The target was a DUF4939 domain-containing protein from the tegu Salvator merianae. Its site was a largely helical surface, rich in hydrophobic side chains, with some charged residues and adjoining loops. The binder was a 122-residue nanobody, and numbering here is sequential along each chain rather than by an antibody scheme.

Target sequence: MRGCPEHAAGDHHPPMTSQEKPTPKLLLLPEKFDGSRDQLPAFLAQAQLYMQLRPEDFPSDHVKVAFLIGHLTGPAAKWAMPYLLQPSPLLANLNGFMQAMRETWGDPVQAETANRQVR

Starting nanobody: QVQLVESGGGSVQAGGSLRLSCAASGSIFSIYVMGWYRQAPGKQRELVAAIDSDGDTYYADFVKGRFTISRDNAKNTVYLQMNSLKPEDTAVYYCKALVQRSPRNFELYSYWGQGTQVTVSS

Computed backbone of the complex, before any changes:
């Protein structure tokens, strides 16, 4: 099903237009991620599901990356802070930002086998 | 809609101290992060220090141990305490804030102050 709002009427996408149906339990905000490596896959999966269920609240990768960073704490928040504050193309690239998190906090075996992050 | 006002700049002798302030006002739900940048003549603007809403801090390597960033959330104000100042710290210092303007819109809006001059004499 295509979620095409009446785009032709104007460039308005108020974040408040999506009134959700009776509260499904799948709409919980993700727990903040503190850098615990075993929690990274669950954190990313929960954050992606949350955003997928509310597409009108997440109109761009820039907003999606900001959402992820807002749910980081402790060491993970400190790691992410330069991305917010210096020019980084990853702020506009959700998949790239999530991959940077996997390279930093993910399974060392997966990071080693899947990945050329230094290049 | 959101305004950042810096203060506390000025001239000081090497080894001295200054405290910069940056107050944010306007349509603010939350300030995700505030930071200080500096730009010396002929150089690129560079991040100095930052602090997020939880109080987590980041410092550039060149300022470690001399500068301290802090935040007063009730006043939407960030401070940069600068100690042991050196002539190479001479620059215009800019405040930046990344602001969420409503609780259900996670878009971050970037705001800059006008800058405050810091001059450190030998």
């Amino acid at each position: 099903m295509r979620g095409c709002p009446e785009h032709a009427a104007g460039d308005h996408h108020p974040p408040m237009t999506s009134q959700e149906k009776p509260t499904p339990k799948l709409l919980l905000l993700p727990e903040k991620f503190d850098g615990s490596r075993d929690q990274l896959p669950a954190f990313l999966a929960q954050a992606q599901l949350y955003m997928q269920l509310r597409p009108e609240d997440f109109p761009s990768d820039h907003v999606k990356v900001a959402f992820l960073i807002g749910h980081l704490t402790g060491p993970a928040a400190k790691w992410a802070m330069p991305y917010l504050l210096q020019p980084s193309p990853l702020l506009a690239n959700l998949n790239g930002f999530m991959q940077a998190m996997r390279e930093t906090w993910g399974d060392p075996v997966q990071a080693e086998t899947a990945n050329r992050q230094v290049r | 809609q959101v305004q950042l006002v810096e203060s506390g700049g000025g001239s000081v002798q090497a080894g001295g101290s200054l405290r910069l302030s940056c107050a944010a006002s306007g349509s603010i739900f939350s300030i995700y992060v505030m930071g200080w940048y500096r730009q010396a003549p002929g150089k690129q603007r560079e991040l100095v220090a930052a602090i997020d809403s939880d109080g987590d801090t980041y410092y550039a390597d060149f300022v470690k141990g001399r500068f301290t960033i802090s935040r007063d959330n009730a006043k939407n104000t960030v401070y940069l305490q600068m100690n042991s100042l050196k002539p190479e710290d001479t620059a215009v210092y800019y405040c930046k804030a990344l602001v969420q303007r409503s609780p259900r819109n996670f878009e971050l809006y970037s705001y800059w102050g006008q800058g405050t001059q810091v001059t450190v004499s030998s």

Every structure and binding outcome described here was predicted by computer, and none was measured.

In the starting complex, the nanobody's Val33, Asp52 and Tyr58 gathered around target Met81. Val33, Leu47 and Ala50 lay against target Leu85, whose backbone formed a hydrogen bond with framework Tyr37. In CDR1, Tyr32 met target Gly70, and in CDR2, Asp56 met target Lys78. CDR3 set Leu98 against the target's Leu84, Phe106 against its Phe58 and Phe67, Glu107 against its Val63 and Leu108 against its Ala66. Each variant was built on, and compared with, the best design up to that point, the parent sequence.

The first variant carried D52E, and the prediction was much weaker binding. Asp52, in CDR2, had rested on target Met81, but with glutamate the nanobody could not be placed reliably. Since the charge was unchanged, the extra methylene probably put the carboxylate somewhere it could not be accommodated.

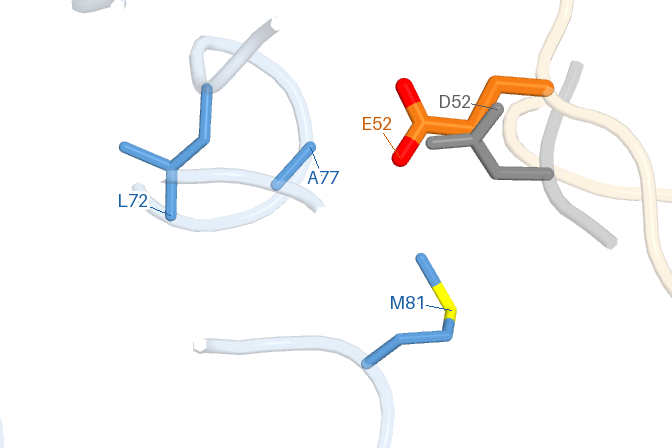
D52E is shown with the old side chain in gray, the new one in orange, and target Leu72, Ala77 and Met81 in blue. In every panel, a dashed line is a polar contact in that particular model; the text follows the consensus of the predictions, so the two can differ.

Together, A50N, D56Q, L98K and L108I severely compromised predicted affinity. The original residues had touched target Leu85, Lys78, Leu84 and Ala66, respectively, and no dependable complex emerged without them. An amide and a charge facing leucines were plausible liabilities, though no mutation could be blamed individually.

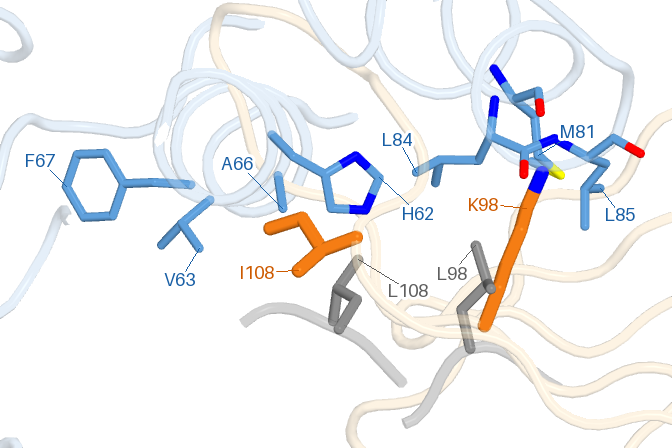
L108I and L98K are laid onto the parent pose near target Val63, Ala66, Leu84 and Leu85.

According to the model, A50R probably lowered affinity a great deal. The methyl group of Ala50, in CDR2, had sat against target Leu85, and the arginine variant had no convincing binding mode. A long, charged side chain seemed a poor match for such close hydrophobic quarters.

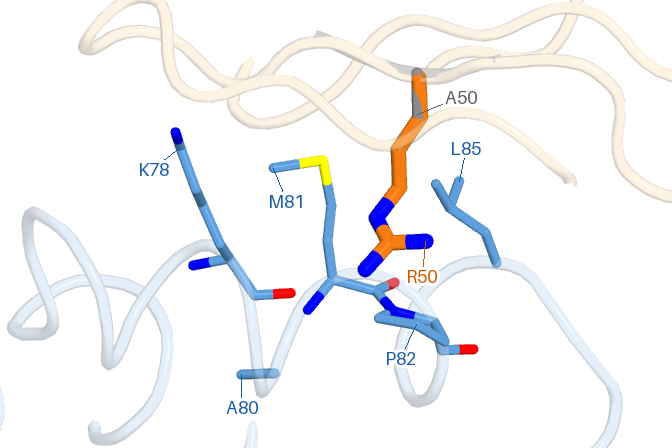
A50R is superimposed on the parent pose beside target Lys78, Met81, Pro82 and Leu85.

Next came A50L, for which the prediction was sharply reduced binding. Leucine should have suited target Leu85 chemically, yet the alanine's contact gave way to an uncertain complex. That suggested limited room at position 50, even for a nonpolar residue.

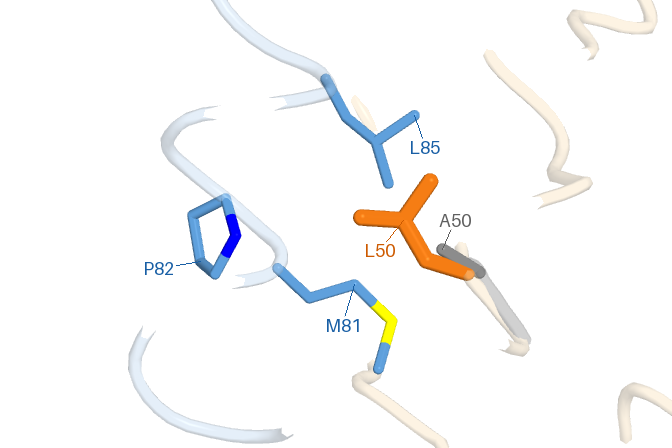
A50L is laid onto the parent pose with target Met81, Pro82 and Leu85.

The N105S mutation left predicted affinity about where it was. Neither asparagine nor serine held a lasting contact from this CDR3 position. Elsewhere, binder Asp56 exchanged target Lys78 for Ala77 and a hydrogen bond to the Gly74 backbone, while binder Val33 and Ala50 drew away from target Met81 and Leu85, respectively. These shifts apparently balanced out, and the parent sequence was kept.

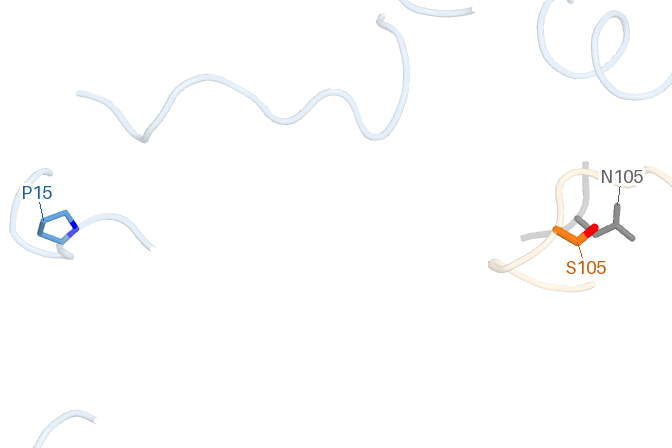
N105S is shown with target Pro15.

In the model, A50P probably cut affinity heavily. Where alanine had met target Leu85, proline left no well-defined interface. Its ring adds bulk, restricts the backbone and removes an amide hydrogen, any of which might have disturbed this strand.

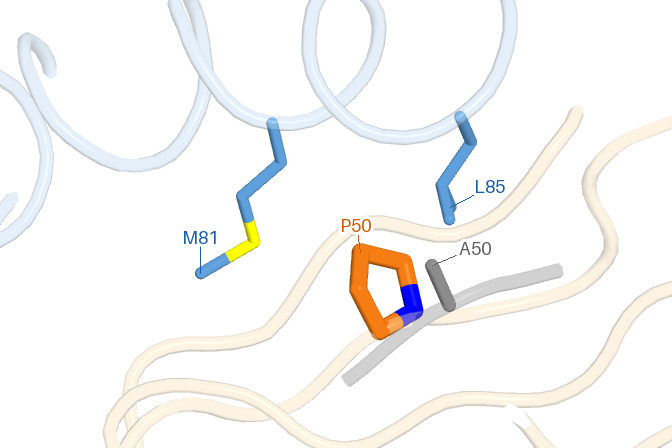
A50P appears beside target Met81 and Leu85.

For N105T, the prediction was essentially unchanged binding, and the mutation was not retained. Like asparagine, threonine made no persistent contact. Binder Asp56 again picked up target Ala77 and the Gly74 backbone, and binder Val33 and Ala50 lost the same contacts as with serine. Position 105 seemed indifferent among these small polar residues.

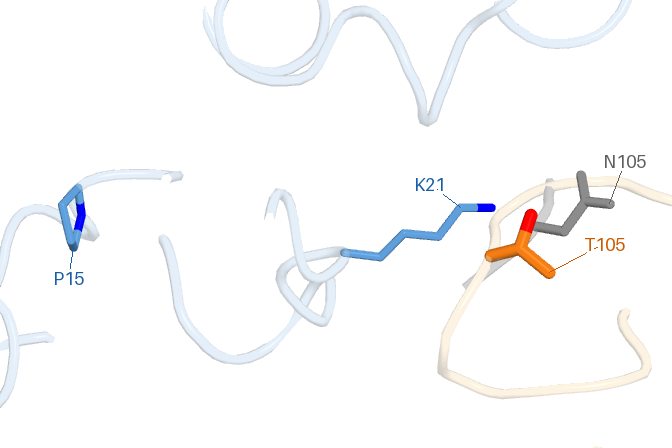
N105T is shown with target Pro15 and Lys21.

Pairing D52Y with L108Y badly compromised computed affinity. The parent residues had lain against target Met81 and Ala66, but the double tyrosine variant could not be positioned with confidence. Crowding or a buried hydroxyl could have been responsible, at either position.

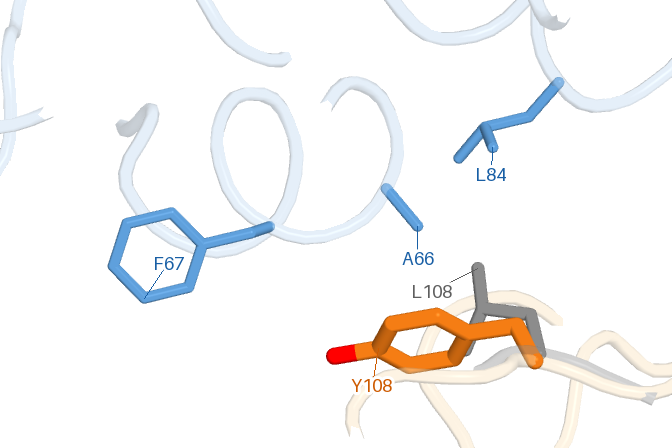
L108Y is overlaid on the parent pose near target Ala66, Phe67 and Leu84.

By the model's estimate, combining V33N, D56R, T57L and L108T probably lowered affinity steeply. Binder Val33 had covered target Met81 and Leu85, Asp56 had met target Lys78, Thr57 had grazed target Met81, and Leu108 had touched target Ala66. No trustworthy arrangement remained. Making hydrophobic contacts polar and putting arginine near lysine both looked unfavorable, but their effects could not be separated.

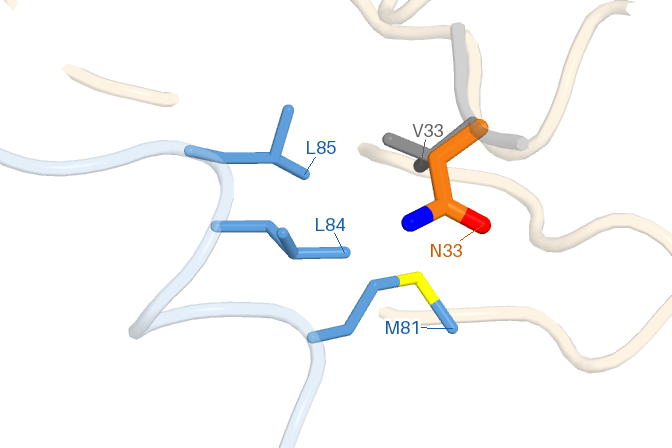
V33N is laid onto the parent pose with target Met81, Leu84 and Leu85.

The next variant, L108F, was predicted to enhance binding. Leucine at this CDR3 position had reached only target Ala66, whereas phenylalanine also reached Ile69 and Leu84. The broader ring probably covered the hydrophobic surface more completely, outweighing a lost contact between binder Glu107 and target Val63. This variant became the parent sequence.

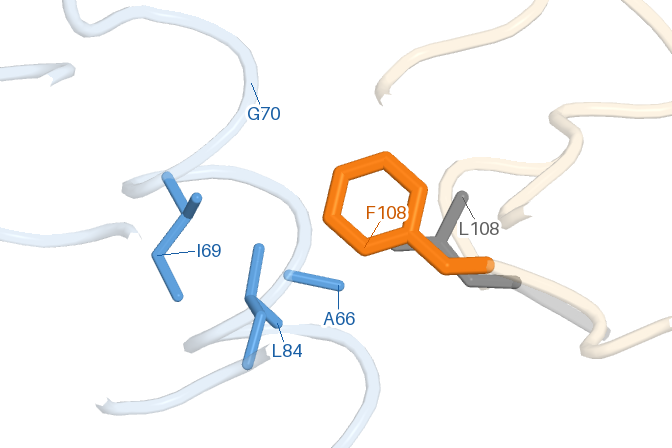
L108F is shown among target Ala66, Ile69, Gly70 and Leu84.

The mutations V33K, T57P, Y58W and L98K together greatly weakened predicted affinity. In the parent, Thr57 had skimmed target Lys78, Tyr58 had lain on target Met81 and Leu85, and Leu98 on target Leu84. The variant gave no reliable structure to inspect. Lysines facing this nonpolar patch were reasonable suspects, as were a proline and a larger ring in CDR2.

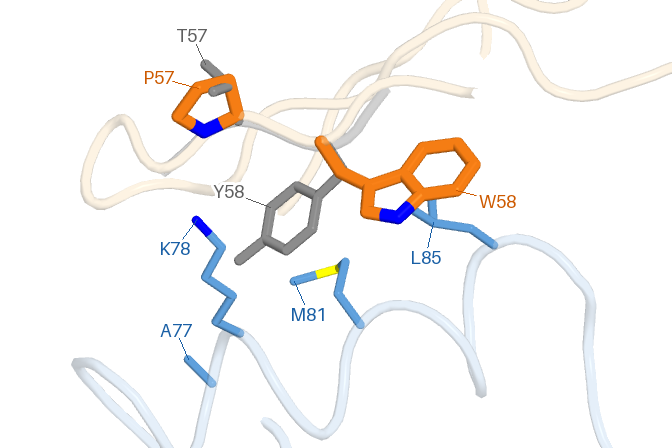
Y58W and T57P are superimposed on the parent pose near target Ala77, Lys78, Met81 and Leu85.

According to the model, L98W probably did little to affinity. Tryptophan kept the leucine's contact with target Leu84 and extended to Leu85. Binder Glu107 regained target Val63, while binder Asp52 lost target Met81. There was evidently room for an indole, though with no clear net benefit, so the parent sequence stood.

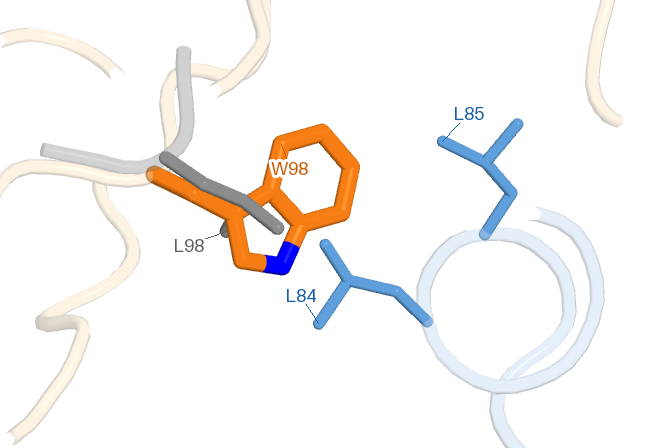
L98W appears beside target Leu84 and Leu85.

With L98G, the prediction was a large drop in binding. Glycine removed the side chain that had met target Leu84, and the complex became poorly defined. Lost hydrophobic packing, a floppier CDR3, or both could have accounted for it.

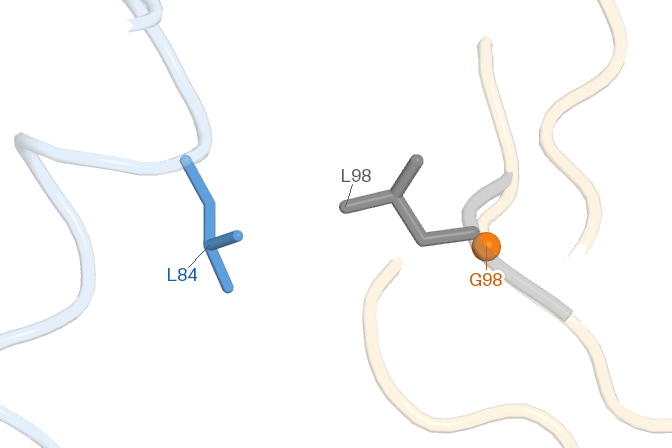
L98G is laid onto the parent pose next to target Leu84.

The combination of D52N and L98W strongly boosted predicted affinity. Asn52 stayed on target Met81, as aspartate had, and Trp98 spanned target Leu84 and Leu85. Binder Glu107 gained target His62 and Val63, while binder Val33 lost target Met81. Because L98W alone had been neutral, the gain pointed to D52N, at least alongside tryptophan. Asparagine keeps aspartate's size without its charge, which probably made it cheaper to bury against methionine. Both mutations entered the parent sequence.

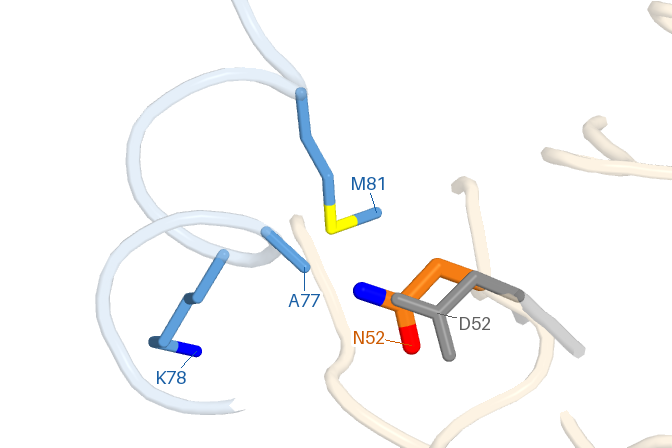
D52N is shown with target Ala77, Lys78 and Met81.

In the model, Y32H, W98I, E107P and F108L together probably lowered affinity by a wide margin. His32 settled against target Gly70 and hydrogen-bonded to its backbone, where tyrosine had only brushed it. CDR3, however, gave up ground: Ile98 lost target Leu85, Pro107 lost target His62, and Leu108 lost target Ile69 and Leu84. The thinner packing seemed to cost more than the hydrogen bond returned.

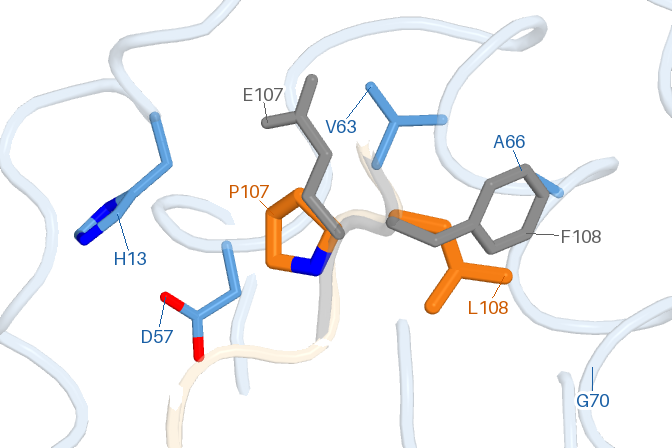
F108L and E107P are shown near target Asp57, Val63, Ala66 and Gly70, with the old binder laid onto the new pose.

Then came Y32H, D54Y, T57I and Y58R, jointly predicted to enhance binding. In CDR2, Asp54 had only skirted target Thr73, Gly74 and Ala77. Tyr54 lay against the target's Thr73 and Ala77 and formed hydrogen bonds to its Lys32 and the backbone of its Leu72. His32 now met target Ile69, Ile57 lost the backbone hydrogen bond that threonine had made to target Lys78, and Arg58 preserved tyrosine's contacts with target Pro82 and Leu85. Tyr54, offering both a ring and a hydroxyl, was the most plausible contributor, but it was never tested alone. All four mutations were carried forward.

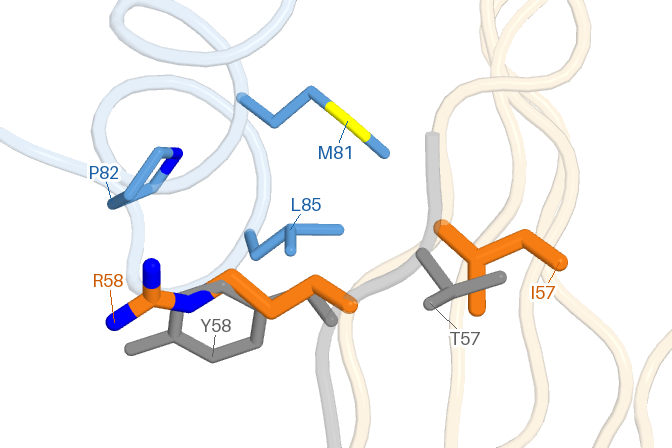
Y58R and T57I appear with target Met81, Pro82 and Leu85.

The F106R mutation severely compromised modelled affinity. Phe106, in CDR3, had nestled among target Tyr50, Phe58 and Phe67, and arginine retained only Phe67. The nanobody also shifted, separating His32 from target Ile69 and Glu107 from target His62, and breaking the bond from Tyr54 to target Leu72. This aromatic cluster apparently preferred a neutral ring to a charged chain.

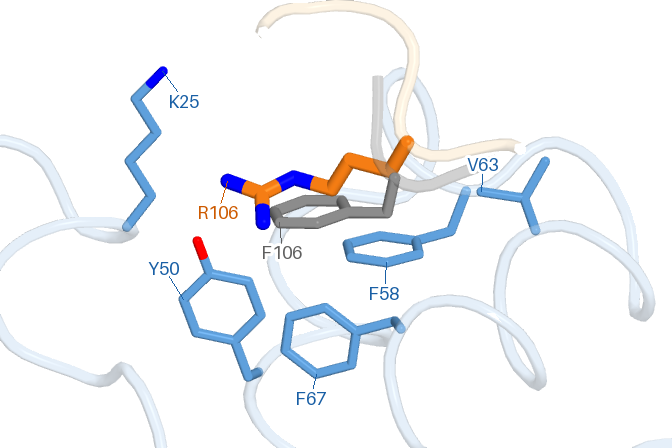
F106R is shown among target Lys25, Tyr50, Phe58, Val63 and Phe67.

By the model's reckoning, Y54N with F106R probably left affinity far below the parent's. Arg106 this time touched target Phe58 and Phe67, hydrogen-bonded to Tyr50 and formed a salt bridge with Asp57. Asn54, though, lost tyrosine's hydrogen bonds and hardly reached target Thr73, Gly74 and Ala77. Binder His32 lost target Ile69, Trp98 traded target Leu85 for Leu91, and Tyr37 gained packing against target Leu85. Arginine's new polar partners did not rescue the variant, and since F106R was already damaging alone, the cost of Y54N remained unclear.

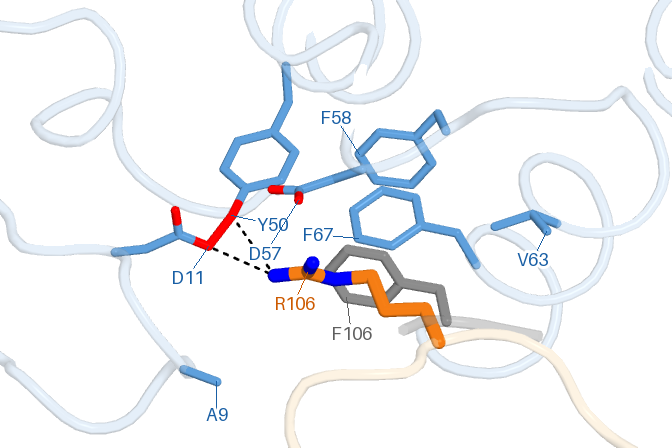
F106R is shown with target Tyr50, Asp57, Phe58 and Phe67.

The best design overall therefore carried Y32H, D52N, D54Y, T57I, Y58R, L98W and L108F. It was predicted to bind far better than the starting nanobody, through a confidently modelled interface.

Final nanobody: QVQLVESGGGSVQAGGSLRLSCAASGSIFSIHVMGWYRQAPGKQRELVAAINSYGDIRYADFVKGRFTISRDNAKNTVYLQMNSLKPEDTAVYYCKAWVQRSPRNFEFYSYWGQGTQVTVSS

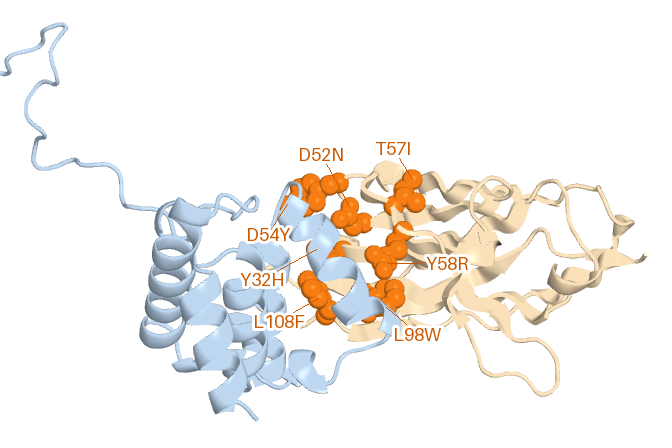
The whole final complex is shown with the target in pale blue, the binder in pale orange, and side chains that differ from the start as orange spheres.

Taken together, the predictions favored a binder that covered the target's hydrophobic helices with aromatic side chains from CDR3. That meant Phe106 in the target's Tyr50, Phe58 and Phe67 cluster, Phe108 over its Ala66 and Ile69, and a substantial nonpolar residue, leucine or tryptophan, at position 98 against its Leu84. In CDR2 they favored a close fit, with alanine at 50 beside target Leu85 and a short, neutral asparagine at 52 beside target Met81. Hydrogen bonds from framework Tyr37 to the target's Leu85 backbone, and from Tyr54 to its Lys32 and Leu72, complemented this packing, although the support for Tyr54 came only from combined mutations.

Binder position 105 accepted small polar substitutions without benefit, and the like charges of binder Arg104 and target Lys25 remained close together and untested. The predictions disfavored larger residues or proline at binder position 50, glutamate at 52, glycine at 98 and arginine at 106. More tentatively, since those changes came in groups, they also disfavored polar or charged replacements at 33, 98 and 108.